Mutating a minibinder against the DnaJ J domain

The binder covers a helical face and an adjoining loop on the J domain of the chaperone protein DnaJ from Methanosarcina mazei. This surface mixes hydrophobic side chains with charged ones. The binder has 94 residues and meets it with its first two helices.

Target sequence: DYYEILGLSKDSSVEDIKKTYRKLALQYHPDRNKEPGAEEKFKEISEAYAVLSDAEKRAQYDRFG

Starting binder: SNPEIEEAVEMHKFAVMYYHETKAALKKAKKMKSSAKKKAAIAESRRAIKEAQNYIIGAYKKLSDYLKANGINDPKSMAILKEFKGWAKFIRSQ

Backbone model:
Amino acid sequence: DYYEILGLSKDSSVEDIKKTYRKLALQYHPDRNKEPGAEEKFKEISEAYAVLSDAEKRAQYDRFG
Amino acid sequence: SNPEIEEAVEMHKFAVMYYHETKAALKKAKKMKSSAKKKAAIAESRRAIKEAQNYIIGAYKKLSDYLKANGINDPKSMAILKEFKGWAKFIRSQ
């Protein structure tokens, strides 16, 4: 669940999604975070953002996903 | 599609977005009224700009090294690399 990955509710604004993405992406960025699993977390966060930040992709995800 | 190239594209998109945000933060910091808070905000903004610049350059190097190591030279991949390179050149000229 992309919303769970970002720690957001399904009624979150696009602005909230963008702000959360920036925070999490910085937290798990490979140059900042060398802990095991950080790279995988960064990939998950980026995938969730790619869908939820695009109005068409988000609408489709909310209906079918 | 190539997952490594897709990841590099996402890292670059993040880096460019972050760069624009840090530049905006510097502009806002320069307009602050308090001298002490203004100085601190400018310093933090400049640190963040440098970090964003390093991410942009790093994404270019990572993609370039990956494509070279795997012999990838199709037109789509080269166009992506050219865009990353353009950003890296812009950053280095700052």

All structures and outcomes here are computed rather than measured, with binding judged from the interfaces of predicted complexes. Every mutation is in the binder, and each mutant is made from and compared with the template, the best design so far.

1. Problem: E21D shortens binder Glu21, which sits in helix 1 and forms a salt bridge with target Arg22. True or false: the mutant is predicted to outperform the template. Solution: False, the two are predicted to tie, and the template stays. Asp21 keeps the bridge, so either acid seems able to reach. Binder Met17 gains contact with target Arg22, while binder Tyr55 loses a hydrogen bond to target Arg32.

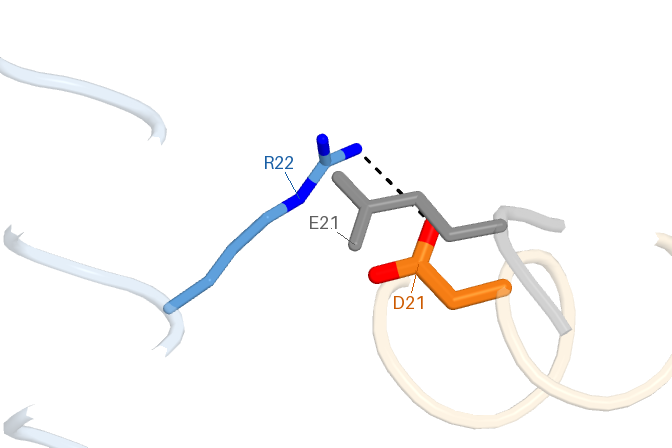
E21D beside target Arg22, with the old side chain gray, the new one orange and the target's residues blue. Dashes in these pictures mark polar contacts in a single prediction; some don't hold up in repeat predictions, and the text doesn't count them.

2. Problem: Binder Glu7 in helix 1 pairs with target Lys43 and lies near target Glu39. In what direction, if any, would E7S move binding when combined with E21D, opposite target Arg22? Solution: Upward, by prediction, and both mutations enter the template. Ser7 still touches target Lys43, Asp21 keeps its bridge, and binder Lys62 now pairs with target Glu39. Since E21D alone is neutral, E7S is the likely cause, perhaps because relieving repulsion between acids outweighs the lost salt bridge.

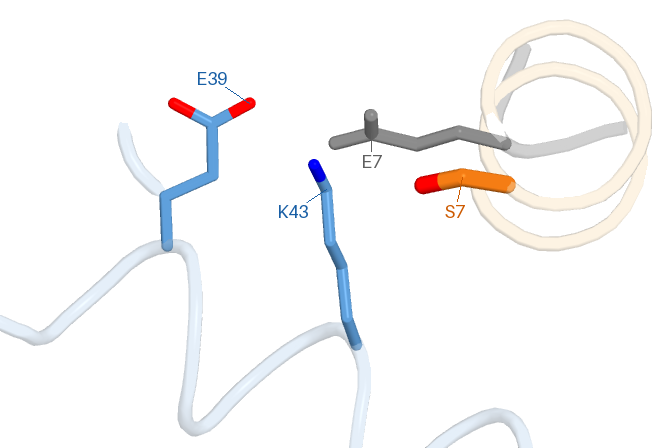
E7S with target Glu39 and Lys43.

3. Problem: F14L replaces binder Phe14 in helix 1, which rests against target Tyr21, Ala25, Leu26 and His29, while A36K changes a helix 2 residue with no lasting target contact. Does the mutant lose affinity? Solution: No, predicted affinity is preserved, and the template is unchanged. The binder shifts, setting Leu14 against target Arg22 and Leu26. Binder Met11 moves from target Pro30 and Phe42 to His29 and Arg32, binder Glu10 leaves target Ser46, and binder Ser7 hydrogen-bonds to target Asp31. Gains and losses apparently balance.

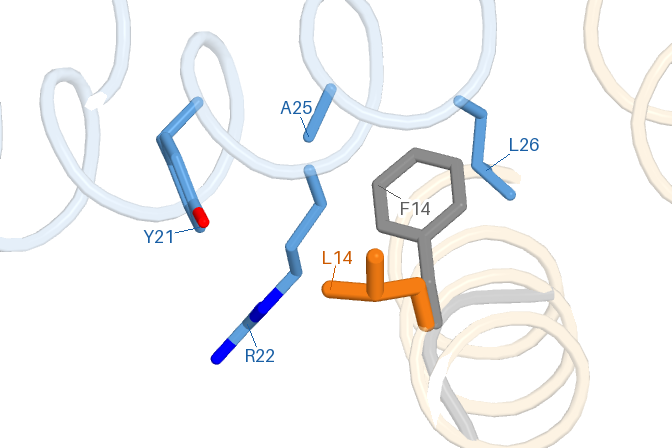
F14L with target Tyr21, Arg22, Ala25 and Leu26, the Phe14 binder laid onto the mutant's pose.

4. Problem: Binder Tyr55 in helix 2 lies against the target loop around His29 and Asp31. Any binding penalty from Y55R? Solution: Yes, a large predicted penalty. No reliable binding arrangement emerges, so the new contacts are unknown. Arginine may fit poorly because it removes the ring and brings positive charge near target Arg32.

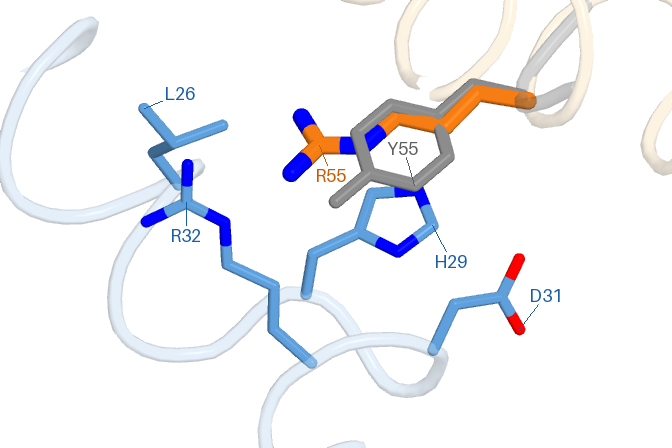
Y55R laid onto the template's pose, with target Leu26, His29, Asp31 and Arg32.

5. Problem: F14A swaps the binder ring facing target Tyr21, Ala25, Leu26 and His29 for a much smaller side chain. True or false: the mutant would outperform the template. Solution: False, it is predicted to underperform badly, and its placement is uncertain. Alanine is probably too small to cover a hydrophobic patch that both phenylalanine and leucine can reach.

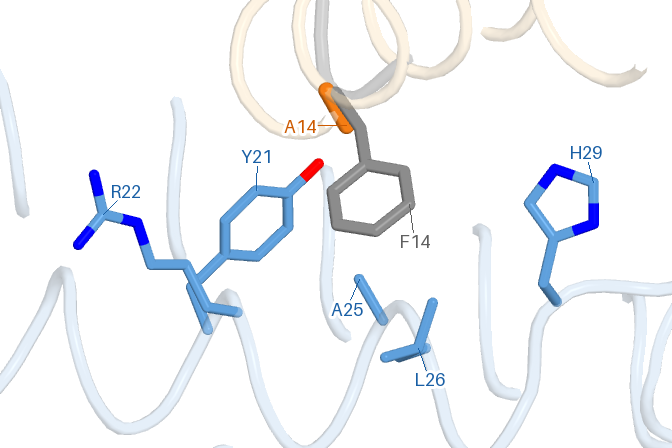
F14A laid onto the template's pose, with target Tyr21, Arg22, Ala25, Leu26 and His29.

6. Problem: Binder Glu51 in helix 2 forms a salt bridge with target Arg32. In what direction, if any, would E51I move binding? Solution: Sharply downward in the prediction, with no dependable model of the complex. Isoleucine cannot pair with arginine, which suggests that the bridge helps anchor this template to the loop.

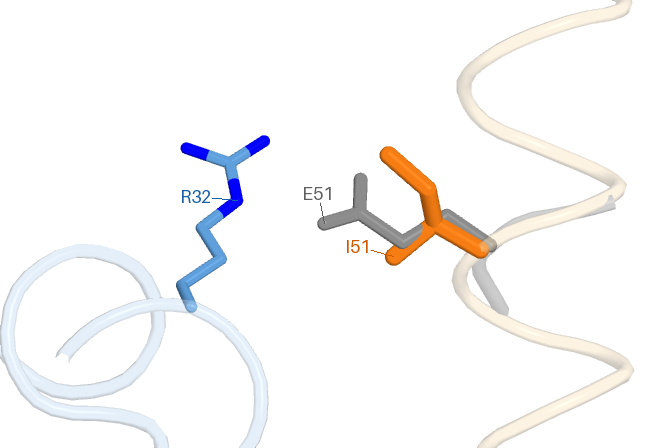
E51I laid onto the template's pose, with target Arg32.

7. Problem: E51K reverses the charge of that same partner of target Arg32. Does the mutant lose affinity? Solution: Yes, much predicted affinity is lost, and again the binder cannot be placed reliably. Lysine may repel the arginine, but uncharged isoleucine also fares badly, so the missing acid is the simpler explanation.

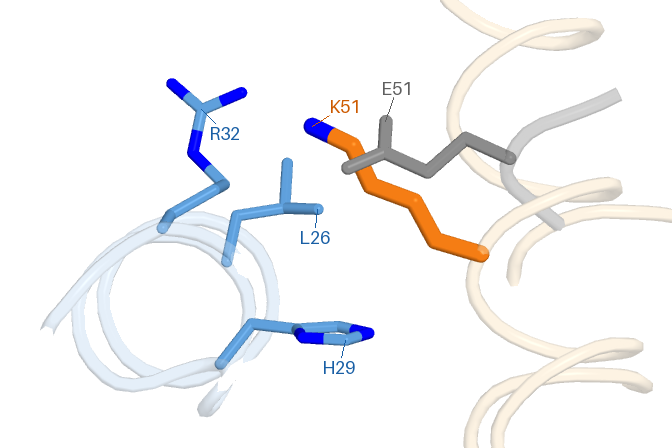
E51K with target Leu26, His29 and Arg32.

8. Problem: Binder Ala8 in helix 1 has no steady partner, while binder Phe14 covers the patch around target Leu26. Any binding penalty from A8K with F14L? Solution: None; it is a large predicted bonus, and both mutations join the template. Lys8 forms a salt bridge with target Asp31, although binder Glu4 also comes near that acid. The pose shifts much as in mutant 3, with Leu14 on target Arg22 and Leu26, and binder Met11 on target His29 and Arg32. Because that mutant also carries F14L and only ties, Lys8 plausibly secures the shifted pose.

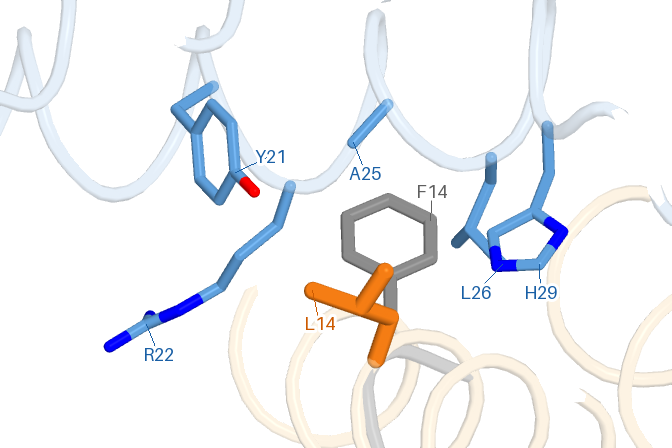
F14L with target Tyr21, Arg22, Ala25, Leu26 and His29, the Phe14 binder laid onto the mutant's pose.

9. Problem: Binder Tyr18 in helix 1 leans on target Lys23 and Leu26. True or false: the Y18I mutant would outperform the template. Solution: False, it is expected to fall far short, and no trustworthy pose is found. Isoleucine is hydrophobic too, but probably lacks the reach and flat face to cover both the leucine and the lysine's carbon chain.

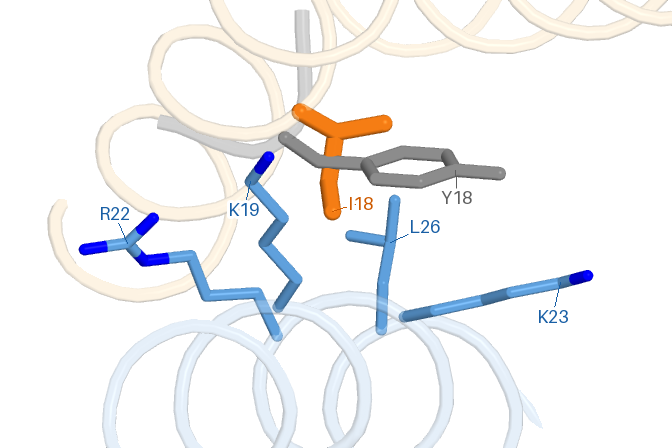
Y18I with target Lys19, Arg22, Lys23 and Leu26.

10. Problem: In helix 1, binder Glu10 hydrogen-bonds to target His29, while binder Asp21 touches target Lys19 and pairs with target Arg22. In what direction, if any, would E10Q with D21E move binding? Solution: Steeply downward, as computed, leaving the contacts unresolved. The two acids tie at binder position 21 in mutant 1, which casts suspicion on the charge lost at position 10. That tie precedes the pose shift, however, so neither mutation can be singled out.

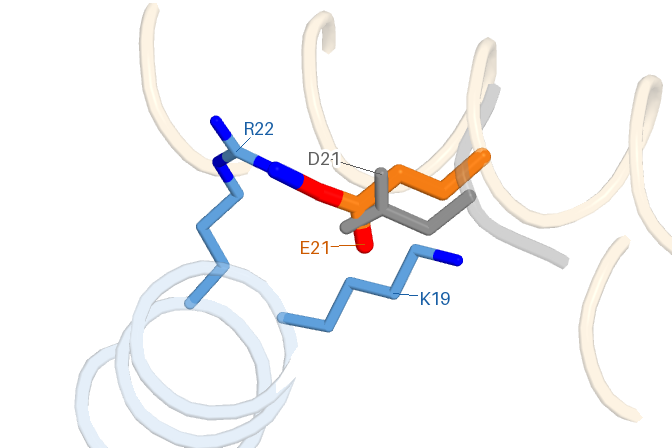
D21E with target Lys19 and Arg22.

11. Problem: Y18W enlarges the binder ring lying on target Lys23 and Leu26. Does the mutant lose affinity? Solution: Yes, predicted affinity is lost, though less than with isoleucine. Trp18 keeps both contacts and adds target Arg22, so the contacts alone do not explain the loss. An aromatic ring seems useful here, with tyrosine's size or hydroxyl perhaps fitting better.

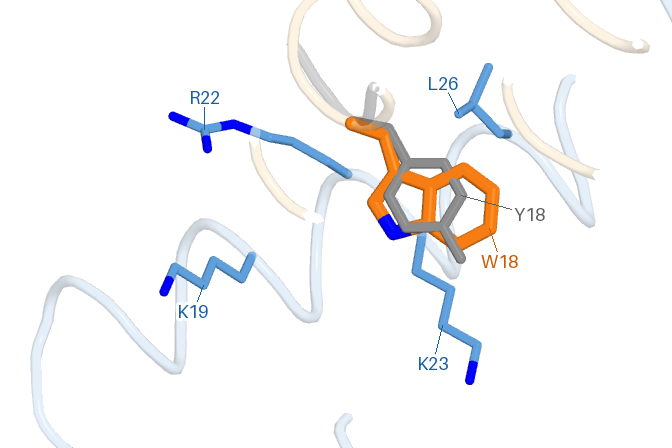
Y18W with target Lys19, Arg22, Lys23 and Leu26.

12. Problem: Binder Lys8 touches target Asp31 and forms a salt bridge with it. Any binding penalty from K8M? Solution: Yes, a heavy one is predicted. Met8 finds no stable partner and binder Ala15 loses contact with target Leu26, although binder Ser7 gains a hydrogen bond to target Asp31. Methionine is nearly as long as lysine but neutral, so the charge is probably what counts.

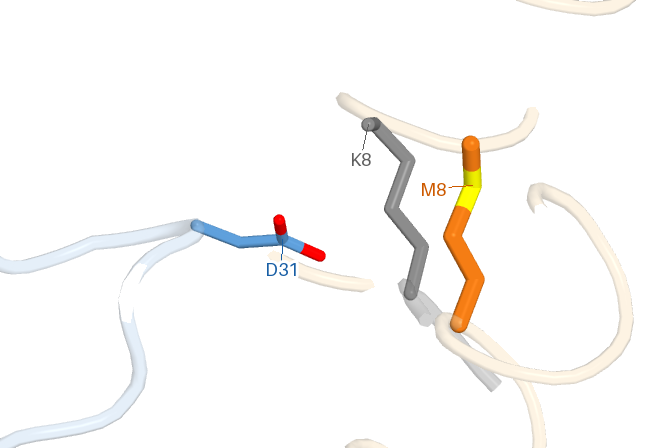
K8M with target Asp31.

13. Problem: K8A replaces the lysine paired with target Asp31, and M17E puts an acid in helix 1 where binder Met17 touches target Arg22. True or false: this mutant would outperform the template. Solution: False, it is predicted to underperform. Glu17 forms a salt bridge with target Arg22, but Ala8 makes no lasting contact. The new bridge apparently does not make up for the old one, though M17E is not tested alone.

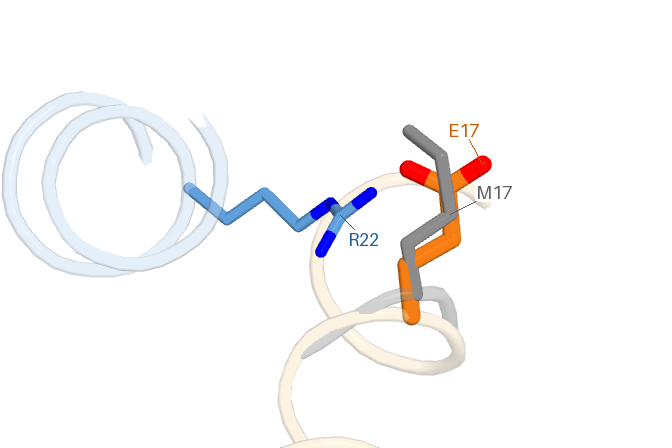
M17E with target Arg22.

14. Problem: Binder Glu10 hydrogen-bonds to target His29, and binder Leu14 sits against target Arg22 and Leu26. In what direction, if any, would E10D with L14H move binding? Solution: Far downward in the prediction, without a convincing pose. The shorter acid may not reach its partner, or polar histidine may suit the hydrophobic patch poorly. The two effects cannot be separated.

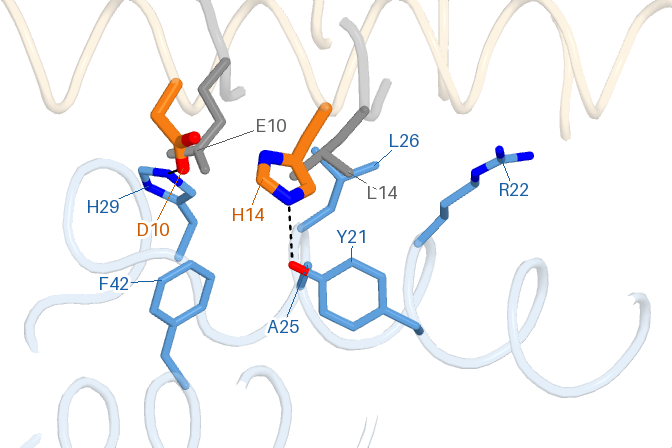
L14H and E10D with target Tyr21, Arg22, Ala25, Leu26, His29 and Phe42.

15. Problem: K8A again replaces the partner of target Asp31, and L14I reshapes the side chain on target Arg22 and Leu26. Does the mutant lose affinity? Solution: Yes, modelled affinity falls. Ile14 keeps both contacts, Ala8 has no steady one, and binder Met11 leaves target Arg32. Binder Lys62 now pairs with target Asp31, which might soften the loss compared with K8M. Losing Lys8 is a plausible cause, but L14I may contribute.

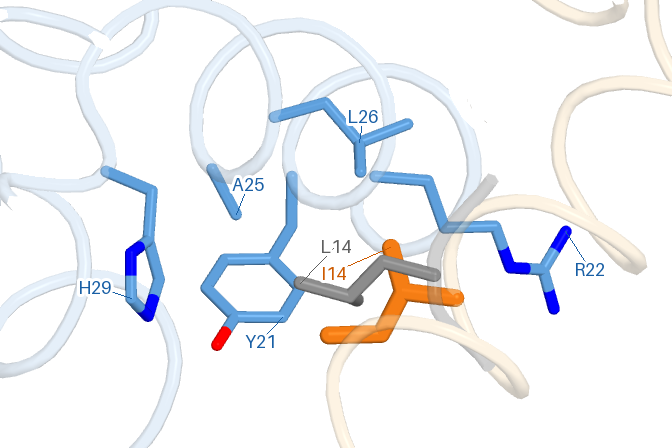
L14I with target Tyr21, Arg22, Ala25, Leu26 and His29.

16. Problem: In the current pose, binder Tyr55 rests on target Leu26 and Arg32. Any binding penalty from Y55V? Solution: None is predicted, and no bonus either, so the template keeps tyrosine. Val55 touches the same residues, and binder Ser7 gains a hydrogen bond to target Asp31. Modest hydrophobic contact seems sufficient here. The poorly tolerated Y55R differs both in its charge and in its template's pose.

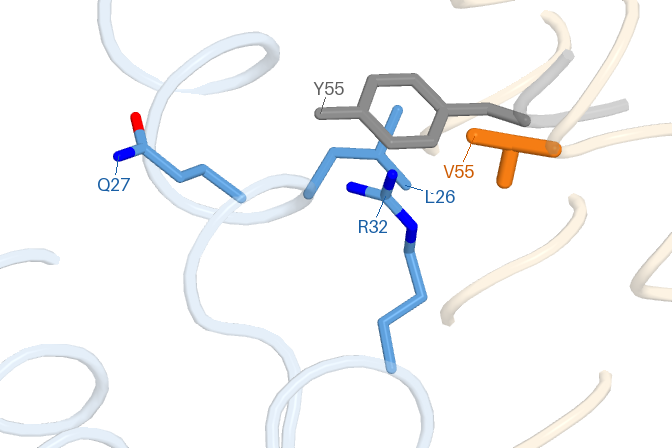
Y55V with target Leu26, Gln27 and Arg32.

17. Problem: Binder Met11 in helix 1 lies along the target loop at His29, Asp31 and Arg32. True or false: the M11L mutant would outperform the template. Solution: True, it is predicted to bind better, and it becomes the template. Leu11 keeps target His29 and Arg32 but leaves Asp31, which gains a hydrogen bond from binder Ser7 and contact with binder Lys62. Binder Ala15 parts from target Leu26. The more compact, less flexible leucine may let the loop settle more snugly.

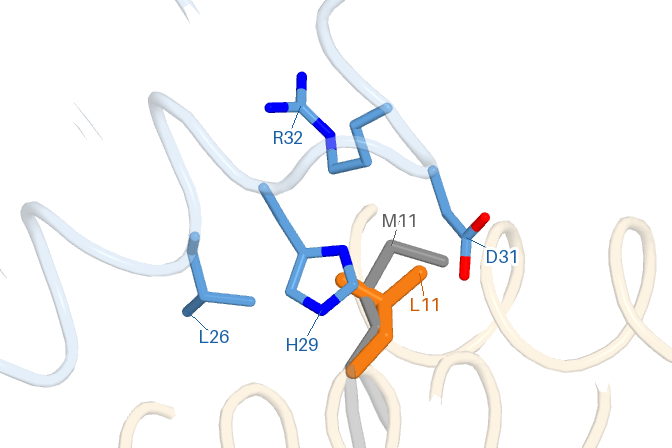
M11L with target Leu26, His29, Asp31 and Arg32.

The best design overall is mutant 17, carrying E7S, A8K, M11L, F14L and E21D. Its interface is confidently modelled, and its predicted binding is far better than that of the starting binder.

Final binder: SNPEIESKVELHKLAVMYYHDTKAALKKAKKMKSSAKKKAAIAESRRAIKEAQNYIIGAYKKLSDYLKANGINDPKSMAILKEFKGWAKFIRSQ

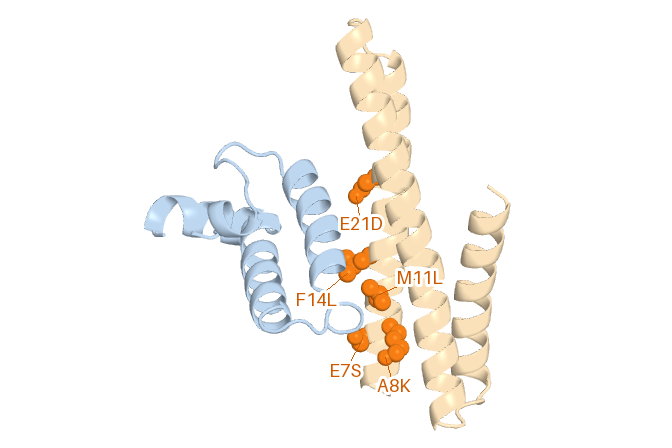
The final complex, with the target pale blue, the binder pale orange and the side chains that differ from the start as orange spheres.

What does this target want from a binder? The predictions favor a hydrophobic center flanked by matching charges. In the center, binder Leu14 covers target Tyr21, Arg22, Ala25 and Leu26, binder Tyr18 lies on target Lys23 and Leu26, and binder Leu11 meets target His29 and Arg32. Binder position 55 accepts tyrosine or valine.

At the loop end, they favor binder Lys8 and a small, polar Ser7 facing target Asp31, and probably binder Glu10 on target His29, though that residue is never changed alone. At the other end, an acid at binder position 21 pairs with target Arg22. Binder Glu51 matters in the earlier pose but has no steady contact in the final one.

The predictions argue against removing the binder's positive charge at position 8, shrinking position 14 to alanine, or trading Tyr18 for isoleucine or tryptophan. At least in the earlier pose, they also disfavor losing the acid at position 51 or placing arginine at position 55, near target Arg32.